# An antibody Fv against an Oscillospiraceae transposon-transfer assisting protein

The target is a transposon-transfer assisting protein from Oscillospiraceae, possibly a single domain of it. The site is mostly helical and rich in leucine and methionine, with several glutamates among them.

Target sequence: MNFNHEELMLMMLYNTGTRLGLVQELRLMQCYLMPDETALRELSENVIDKLKLLTDEQFAEIEFPMD

Starting Fv: VH: QVQLQQSGPRLVRPSQTLSLTCAISGDSISNSSTLWSWIRQSPSRGLEWLGRTYYLLSWVNDYAVSVKSRITVNPDTSRNQFTLQLNSVTPEDTALYYCARTKNPRTEFDIWGQGTLVTVSS VL: QSALTQPASVSGSPGQSITISCTGTSSDVVNLNDVSWYQQHPDKAPKVLLYEVNKRPSGVSSRFSGSKSGNTASLTISGLQAEDQADYHCSSLARLRRPVFGGGTKLTVL

This is the structural model for those sequences.
């Protein structure tokens, strides 16, 4: 499962420490999006779809860019 | 070194708009790993995060529920700065206002502006 | 009513150690893994002392240490010095990773 740079940035921003926790935070964030914020809605939906295909162990192995 | 330099008027009348500017040097406002926040401090409420802006494919804003109906945070990429606008102010908005930076994935405010005391008074 | 509760004041004598607590009191602040601590001298902006519970930025004295247990995080200052007299703020994240602050603690060095 590959995440692009913007997907990784969004995941790091909303990461709660667990895969399902991250999905829940992204879904909550989507409730606050304005109708014209379509880029962030699409980016977050792509991330959620990919996260649902992972196991918790696969999520824990994701290497986030640091620094 | 990254520095945040604040400017703006110090006295605002009730019902008017409070407007402050935070100029950034040593970093780019468009850096996708950075979040740019406004925080205020008053004796009765302590430190209070108001909102942030950041760039992720497009500009994104995120505001505290307590001020969401009145706040706008605007980036200005050509001047490398961001502004706070708080509409319909009351004396309860009297506070020391700070801008501050967070570098994703870290969550602490590692760089702060110098602070601007804004008094809302007739 | 802050989502993070700190004592209003603490005091200590030079050379002693003191601890300032920060307790999550809202369901929106459920684990304190992202607790940071700030020191603020009069008329100055806050300055980060600790992040991620116990990590020190470069240039921060090892006299400042942090820990957590349950829903309470702690800042410990050892070898108290007169210059440590300041306000201390804890911060963490609520829902949507939105920052929240404790009410602040005034440290007096006697």
């Amino acid at each position: 499962m590959n995440f692009n740079h913007e997907e990784l940035m969004l995941m790091m921003l909303y990461n709660t420490g667990t895969r399902l926790g991250l999905v829940q935070e992204l879904r909550l964030m989507q409730c606050y999006l304005m109708p014209d914020e379509t880029a962030l809605r699409e980016l977050s939906e792509n991330v959620i779809d990919k996260l649902k295909l992972l196991t918790d162990e696969q999520f824990a192995e994701i290497e986030f860019p640091m620094d | 070194q990254v520095q945040l330099q604040q400017s703006g008027p110090r006295l605002v009348r009730p019902s008017q708009t409070l407007s402050l500017t935070c100029a950034i040097s040593g970093d780019s406002i468009s850096n996708s790993s950075t979040l740019w926040s406004w925080i205020r401090q008053s004796p009765s409420r302590g430190l209070e995060w108001l909102g942030r802006t950041y760039y992720l494919l497009s500009w994104v804003n995120d505001y505290a529920v307590s001020v969401k109906s009145r706040i706008t945070v605007n980036p200005d990429t050509s001047r490398n700065q961001f502004t706070l606008q708080l509409n319909s102010v009351t004396p309860e908005d009297t506070a020391l206002y700070y801008c501050a930076r967070t570098k994703n994935p870290r969550t602490e405010f590692d760089i702060w502006g110098q602070g601007t005391l804004v008094t809302v008074s007739s | 009513q802050s989502a993070l509760t700190q004592p209003a004041s603490v005091s200590g004598s030079p050379g002693q150690s003191i601890t300032i607590s920060c307790t999550g009191t809202s369901s929106d602040v459920v684990n304190l893994n992202d607790v940071s601590w700030y020191q603020q001298h009069p008329d100055k902006a806050p300055k980060v002392l600790l992040y991620e519970v116990n990590k020190r930025p470069s240039g921060v004295s090892s006299r400042f240490s942090g820990s957590k247990s349950g829903n309470t995080a702690s800042l410990t200052i050892s070898g108290l010095q007169a210059e440590d007299q300041a306000d201390y703020h804890c911060s963490s994240l609520a829902r949507l990773r939105r920052p929240v602050f404790g009410g602040g603690t005034k440290l007096t060095v006697l």

All structures and all shifts in binding described here are computed, and none has been checked by experiment. Residues are numbered sequentially along each chain. Each round mutates the baseline, the best design so far.

## CDR-H1 and the edge of CDR-L3

Round 1 combines heavy-chain S32→Y + light-chain R97→Y. The serine hydrogen-bonds to target H5, while the arginine lies against target Y14 and bonds to the backbone of N15. The binder bearing both is predicted to underperform the baseline by far. It cannot be placed reliably on the target. Losing those hydrogen bonds may matter, but neither mutation can be singled out.

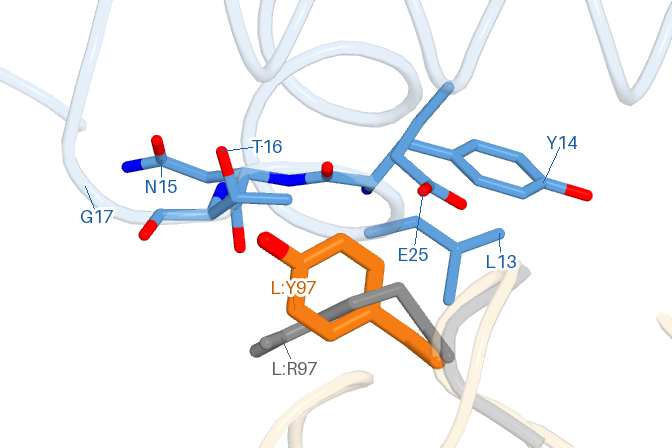
Light-chain R97→Y laid onto the earlier pose near target Y14 and N15, with the old side chain gray, the new one orange and target residues blue. The close-ups each come from a single predicted structure, whose polar contacts are dashed; the text counts only contacts that most of the models share.

Round 2 makes heavy-chain S33→V, where serine only grazes target M9. This binder is predicted to be tighter and becomes the baseline. Valine rests against target M9 and L13, although heavy-chain S32 loses its bond to H5 and heavy-chain L56 leaves M9. A small nonpolar side chain probably suits this greasy patch better than a hydroxyl does.

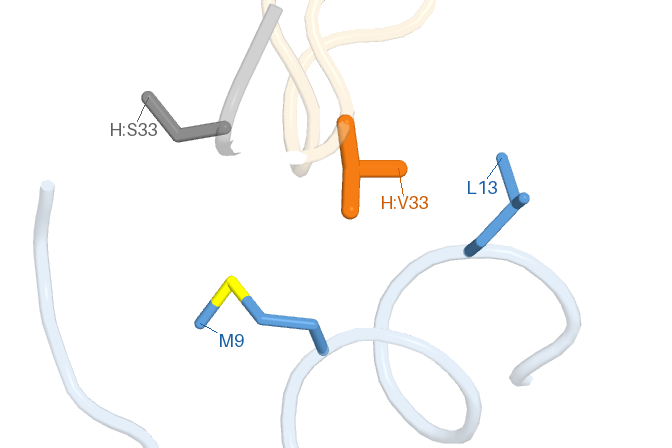
Heavy-chain S33→V beside target M9 and L13.

Round 3 takes heavy-chain S32→Y alone, with the serine now just brushing target M9. Once it is introduced, the modelled interaction weakens, so serine stays. Tyrosine reaches target E6, but heavy-chain N104 loses its hydrogen bond to the M9 backbone. The ring may nudge the Fv out of position on this helix.

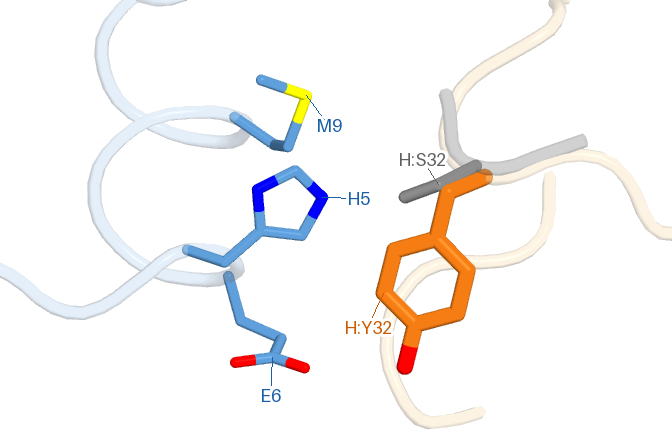
Heavy-chain S32→Y with target H5, E6 and M9.

## CDR-H2 and the middle of CDR-L3

Round 4 introduces heavy-chain N61→H, where asparagine makes marginal contact with target E37. The mutation appears beneficial to predicted binding and joins the baseline. The histidine's backbone hydrogen-bonds to E37, heavy-chain L56 gains target L40, and heavy-chain framework residue Y63 meets target M34. Since the bond comes from the main chain, histidine may help by seating the loop better.

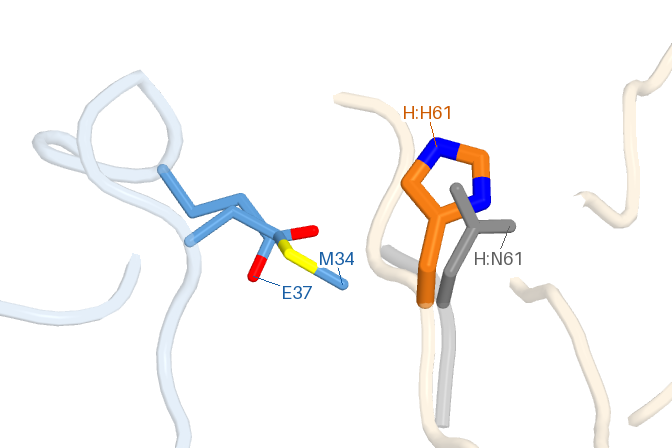
Heavy-chain N61→H near target M34 and E37.

Round 5 tests heavy-chain L56→F, at a leucine lying among target E6, L10, L40 and L43. In terms of computed binding, this is a large step backward, and leucine is kept. The ring adds target M9 and L13, and heavy-chain L57 gains L40. However, heavy-chain L35 loses L13, heavy-chain V60 loses L40, and heavy-chain H61 loses its bond to E37. The extra bulk seems to pry its neighbors off the target.

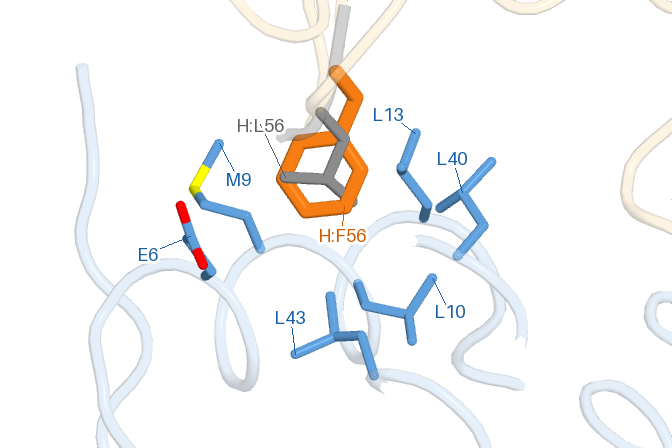
Heavy-chain L56→F among target E6, M9, L10, L13, L40 and L43.

Round 6 tries light-chain L96→F. The leucine nestles against target L28, M29 and Y32, and its backbone hydrogen-bonds to target E25. Binding drops steeply, per the model, and the baseline stands. No dependable arrangement of the complex emerges, though a rigid ring may simply be too large for this spot.

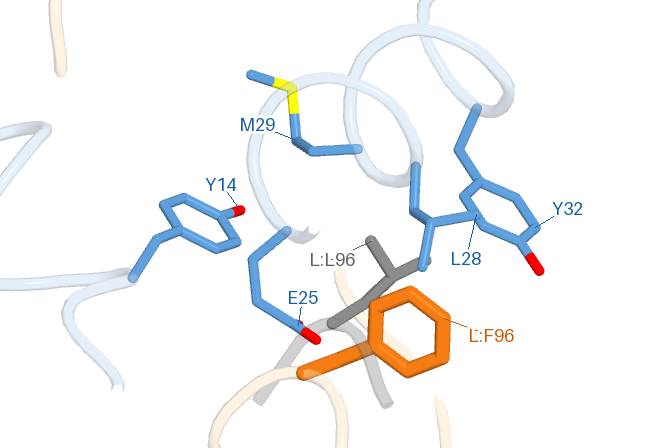
Light-chain L96→F with target E25, L28, M29 and Y32.

Round 7 makes heavy-chain L56→Y, again replacing the leucine that touches target E6, L10, L40 and L43. The binder bearing it is predicted to fall far short of the baseline and is set aside. Its placement is too uncertain to read contacts from. Together with the phenylalanine result, this suggests that the space fits leucine but not an aromatic ring.

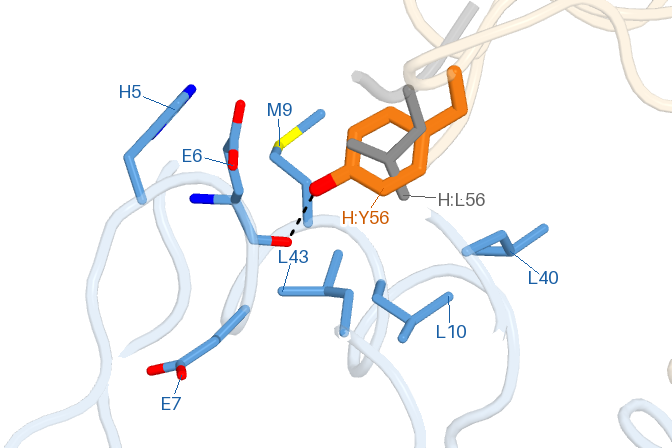
Heavy-chain L56→Y near target E6, L10, L40 and L43.

Round 8 introduces heavy-chain V60→Y, where valine leans on target L40. The prediction is a looser binder, so valine remains. Tyrosine touches target E37 and L40 and hydrogen-bonds to the L40 backbone. Yet the contacts that heavy-chain L56, H61 and Y63 gain in round 4 all disappear, which probably outweighs the new bond.

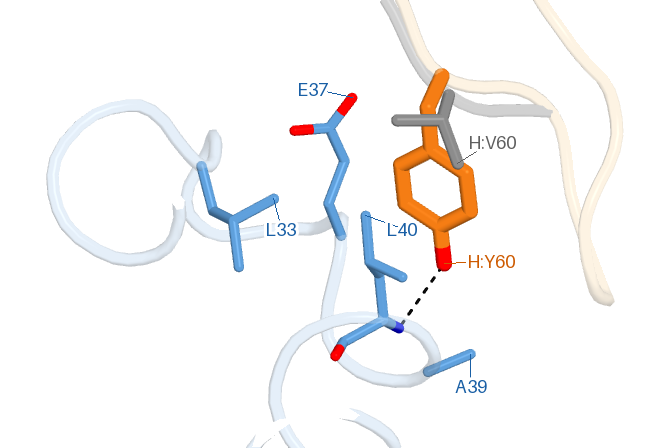
Heavy-chain V60→Y beside target E37, A39 and L40.

Round 9 tests heavy-chain V60→R, at the same valine next to target L40. With arginine in place, the computed interaction weakens, and the mutation is dropped. Arginine keeps L40 and forms a salt bridge with target E37, but the same neighboring contacts vanish. Such different side chains causing the same losses point to size as the problem.

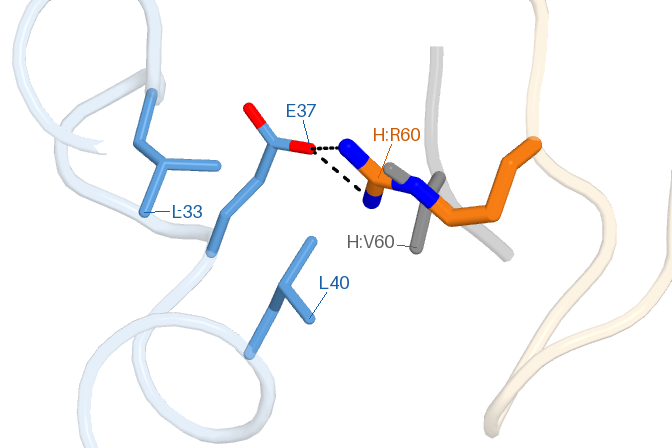
Heavy-chain V60→R with target L33, E37 and L40.

Round 10 makes heavy-chain L57→W, where leucine contacts target E6 and L43. The mutation appears detrimental to modelled binding and is not kept. Tryptophan retains both partners and extends to target A39 and E42, while heavy-chain L56 loses target L40. The wider reach may come at the cost of displacing the adjacent leucine.

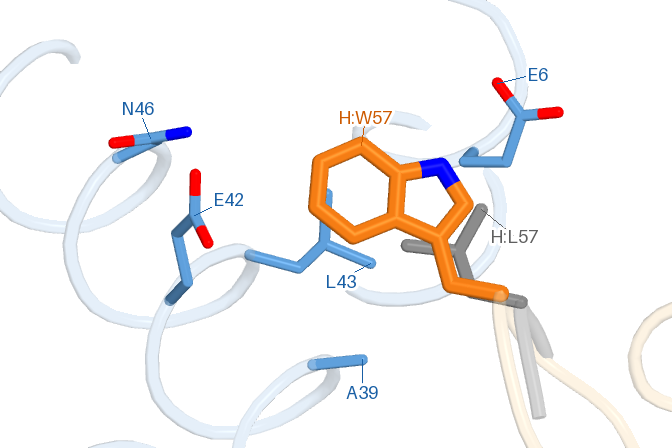
Heavy-chain L57→W near target E6, A39, E42 and L43.

Round 11 introduces heavy-chain H61→W, at the histidine whose backbone bonds to target E37. For predicted binding, it is a long step back from the baseline, so histidine stays. Tryptophan only skims E37, heavy-chain L56 parts from target L40, and heavy-chain Y63 parts from target M34. Even a backbone bond can depend on the side chain, presumably through the way it positions the loop.

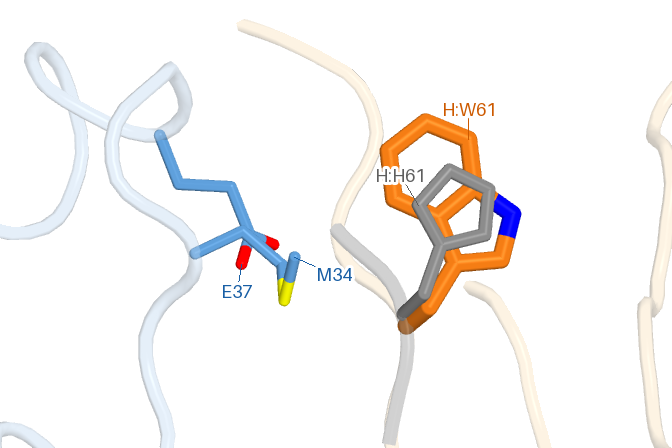
Heavy-chain H61→W beside target M34 and E37.

Round 12 tries light-chain L96→D, replacing the leucine that meets target L28, M29 and Y32 and bonds to E25. Binding falls sharply in the model, and the baseline is unchanged. The complex has no trustworthy predicted geometry. Aspartate would put a negative charge on a nonpolar patch close to a glutamate, which is a plausible cause.

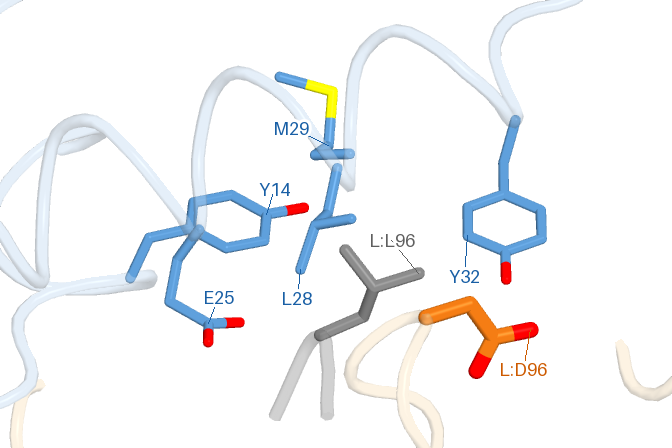
Light-chain L96→D among target E25, L28, M29 and Y32.

## The loops around target M9, L13 and E25

Round 13 tests heavy-chain N104→I in CDR-H3. The asparagine touches target M12 and L13 and hydrogen-bonds to the L13 backbone. The binder bearing isoleucine is predicted to underperform the baseline and is discarded. Isoleucine adds target M9, but its side chain cannot make the bond. Heavy-chain V33, L56 and Y63 also lose target L13, L40 and M34, respectively, so the amide may help align the wider interface.

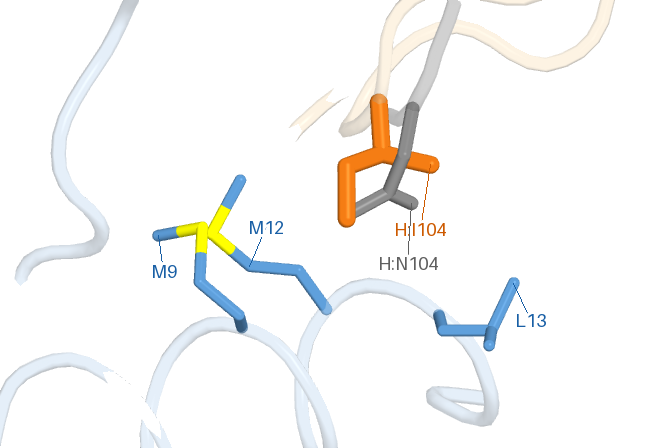
Heavy-chain N104→I with target M9, M12 and L13.

Round 14 makes heavy-chain Y54→R, at a CDR-H2 tyrosine resting on target L13. The computed outcome is a much looser binder, and tyrosine is retained. The prediction settles on no clear binding mode. A flexible, charged side chain is probably a poor substitute for a ring covering a leucine.

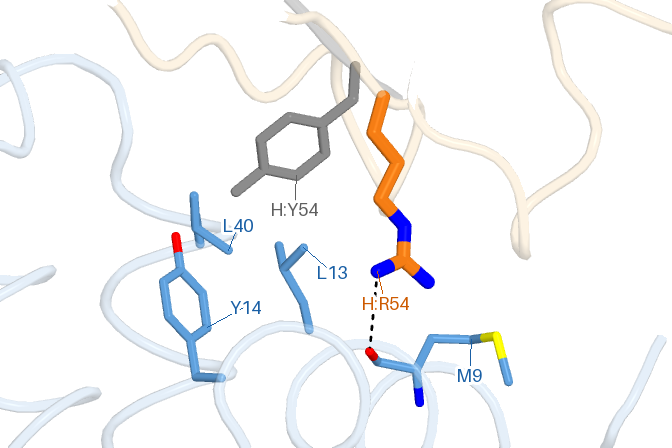
Heavy-chain Y54→R near target M9, L13, Y14 and L40.

Round 15 introduces light-chain L96→M, at the leucine contacting target E25, L28, M29 and Y32. Once it is made, the predicted interaction persists at about the same strength, and the baseline keeps leucine. Methionine reproduces the contacts, including the backbone bond to E25. Unlike phenylalanine or aspartate, it is both nonpolar and pliable, which likely lets it fill the same space.

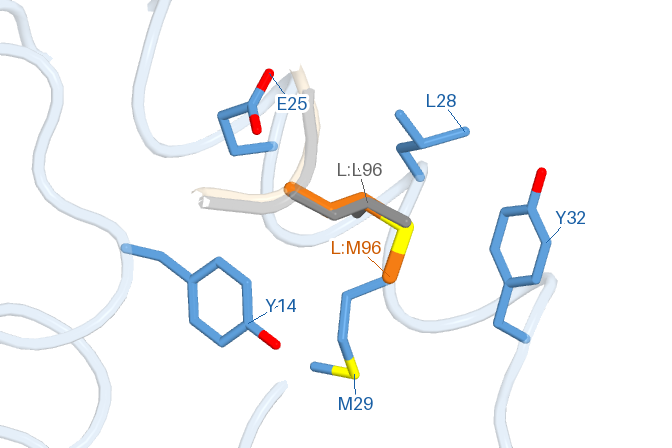
Light-chain L96→M beside target E25, L28, M29 and Y32.

Round 16 tests heavy-chain P105→V, where the CDR-H3 proline sits against target M12. The mutation appears inconsequential for predicted binding and is not carried forward. Valine touches target M12 and L13, while heavy-chain N104 loses its packing against both. Light-chain L96 gains packing with target Y14 and E25, and light-chain R97 with L13. The gains and losses may cancel.

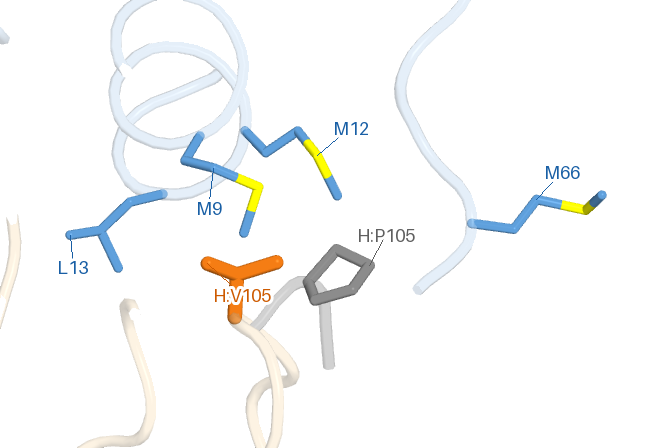
Heavy-chain P105→V with target M9, M12, L13 and M66.

Round 17 tries heavy-chain P105→G, removing the ring that touches target M12. Binding holds about steady, per the model, and proline stays. Glycine scarcely reaches M12, and heavy-chain N104 again loses its packing against target M12 and L13. The contacts do not explain why this costs so little.

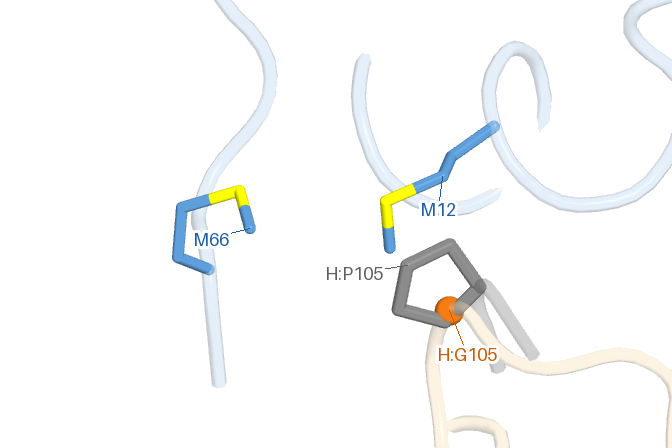
Heavy-chain P105→G near target M12 and M66.

Round 18 combines heavy-chain S32→L + light-chain N31→Y. The serine grazes target M9, and the CDR-L1 asparagine has no lasting contact with the target. In terms of predicted binding, the pair is an improvement and becomes the baseline. Leucine settles against M9, tyrosine lies on target T16 and hydrogen-bonds to target E25, and light-chain L96 gains target Y14. Both mutations plausibly extend the interface, but their contributions cannot be separated.

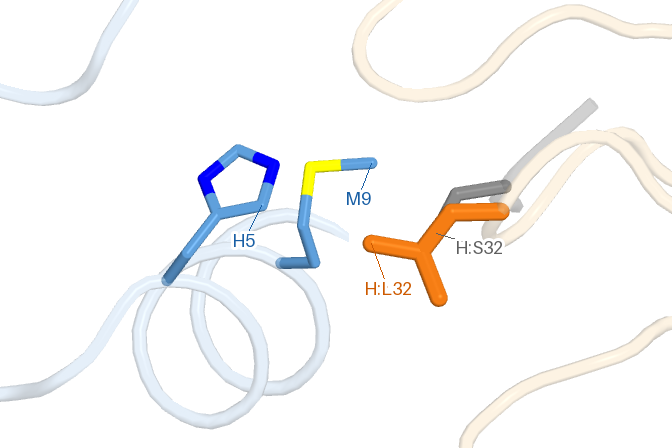
Heavy-chain S32→L beside target H5 and M9.

## The whole interface

The best design carries heavy-chain S32→L + S33→V + N61→H and light-chain N31→Y. It is predicted to bind far better than the starting Fv, and its interface is modelled with confidence.

Final Fv: VH: QVQLQQSGPRLVRPSQTLSLTCAISGDSISNLVTLWSWIRQSPSRGLEWLGRTYYLLSWVHDYAVSVKSRITVNPDTSRNQFTLQLNSVTPEDTALYYCARTKNPRTEFDIWGQGTLVTVSS VL: QSALTQPASVSGSPGQSITISCTGTSSDVVYLNDVSWYQQHPDKAPKVLLYEVNKRPSGVSSRFSGSKSGNTASLTISGLQAEDQADYHCSSLARLRRPVFGGGTKLTVL

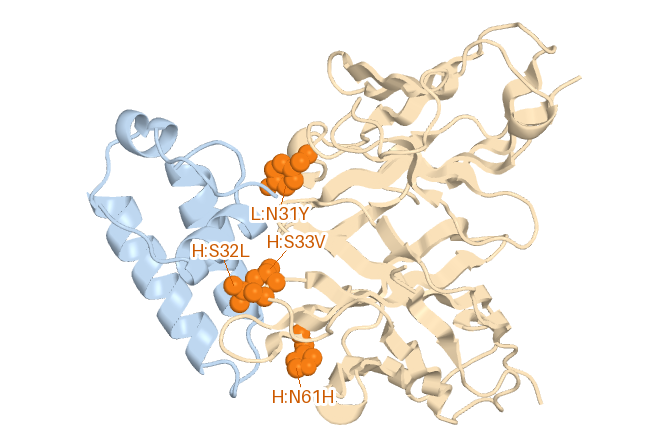
The final complex, with the target pale blue, the binder pale orange and the side chains that differ from the start as orange spheres.

The predictions favor nonpolar side chains closely matched to the available space. Over target M9 and L13, that means valine at heavy-chain 33 and tyrosine rather than arginine at heavy-chain 54, alongside the untested heavy-chain L35. Against target L10, L40 and L43, they favor leucines at heavy-chain 56 and 57 and a compact valine at 60. The patch of target L28, M29 and Y32 takes leucine or methionine at light-chain 96. Heavy-chain 105 is more permissive, accepting proline, valine or glycine.

The favored polar residues are heavy-chain H61, bonding to target E37, and heavy-chain N104, bonding to the backbone of target M9 and L13. Light-chain R95 forms a salt bridge with target E25, and light-chain R97 bonds to the backbone of target L13 and N15, although no round isolates either arginine. Heavy-chain L32 and light-chain Y31 are supported only as a pair.

The predictions disfavor aromatic rings at heavy-chain 32, 56, 57 and 60 and at light-chain 96. They also disfavor arginine at heavy-chain 60, tryptophan at heavy-chain 61, isoleucine at heavy-chain 104 and aspartate at light-chain 96. On this target, a larger side chain often gains contacts of its own while its neighbors lose theirs, so each mutation is best judged across the whole interface.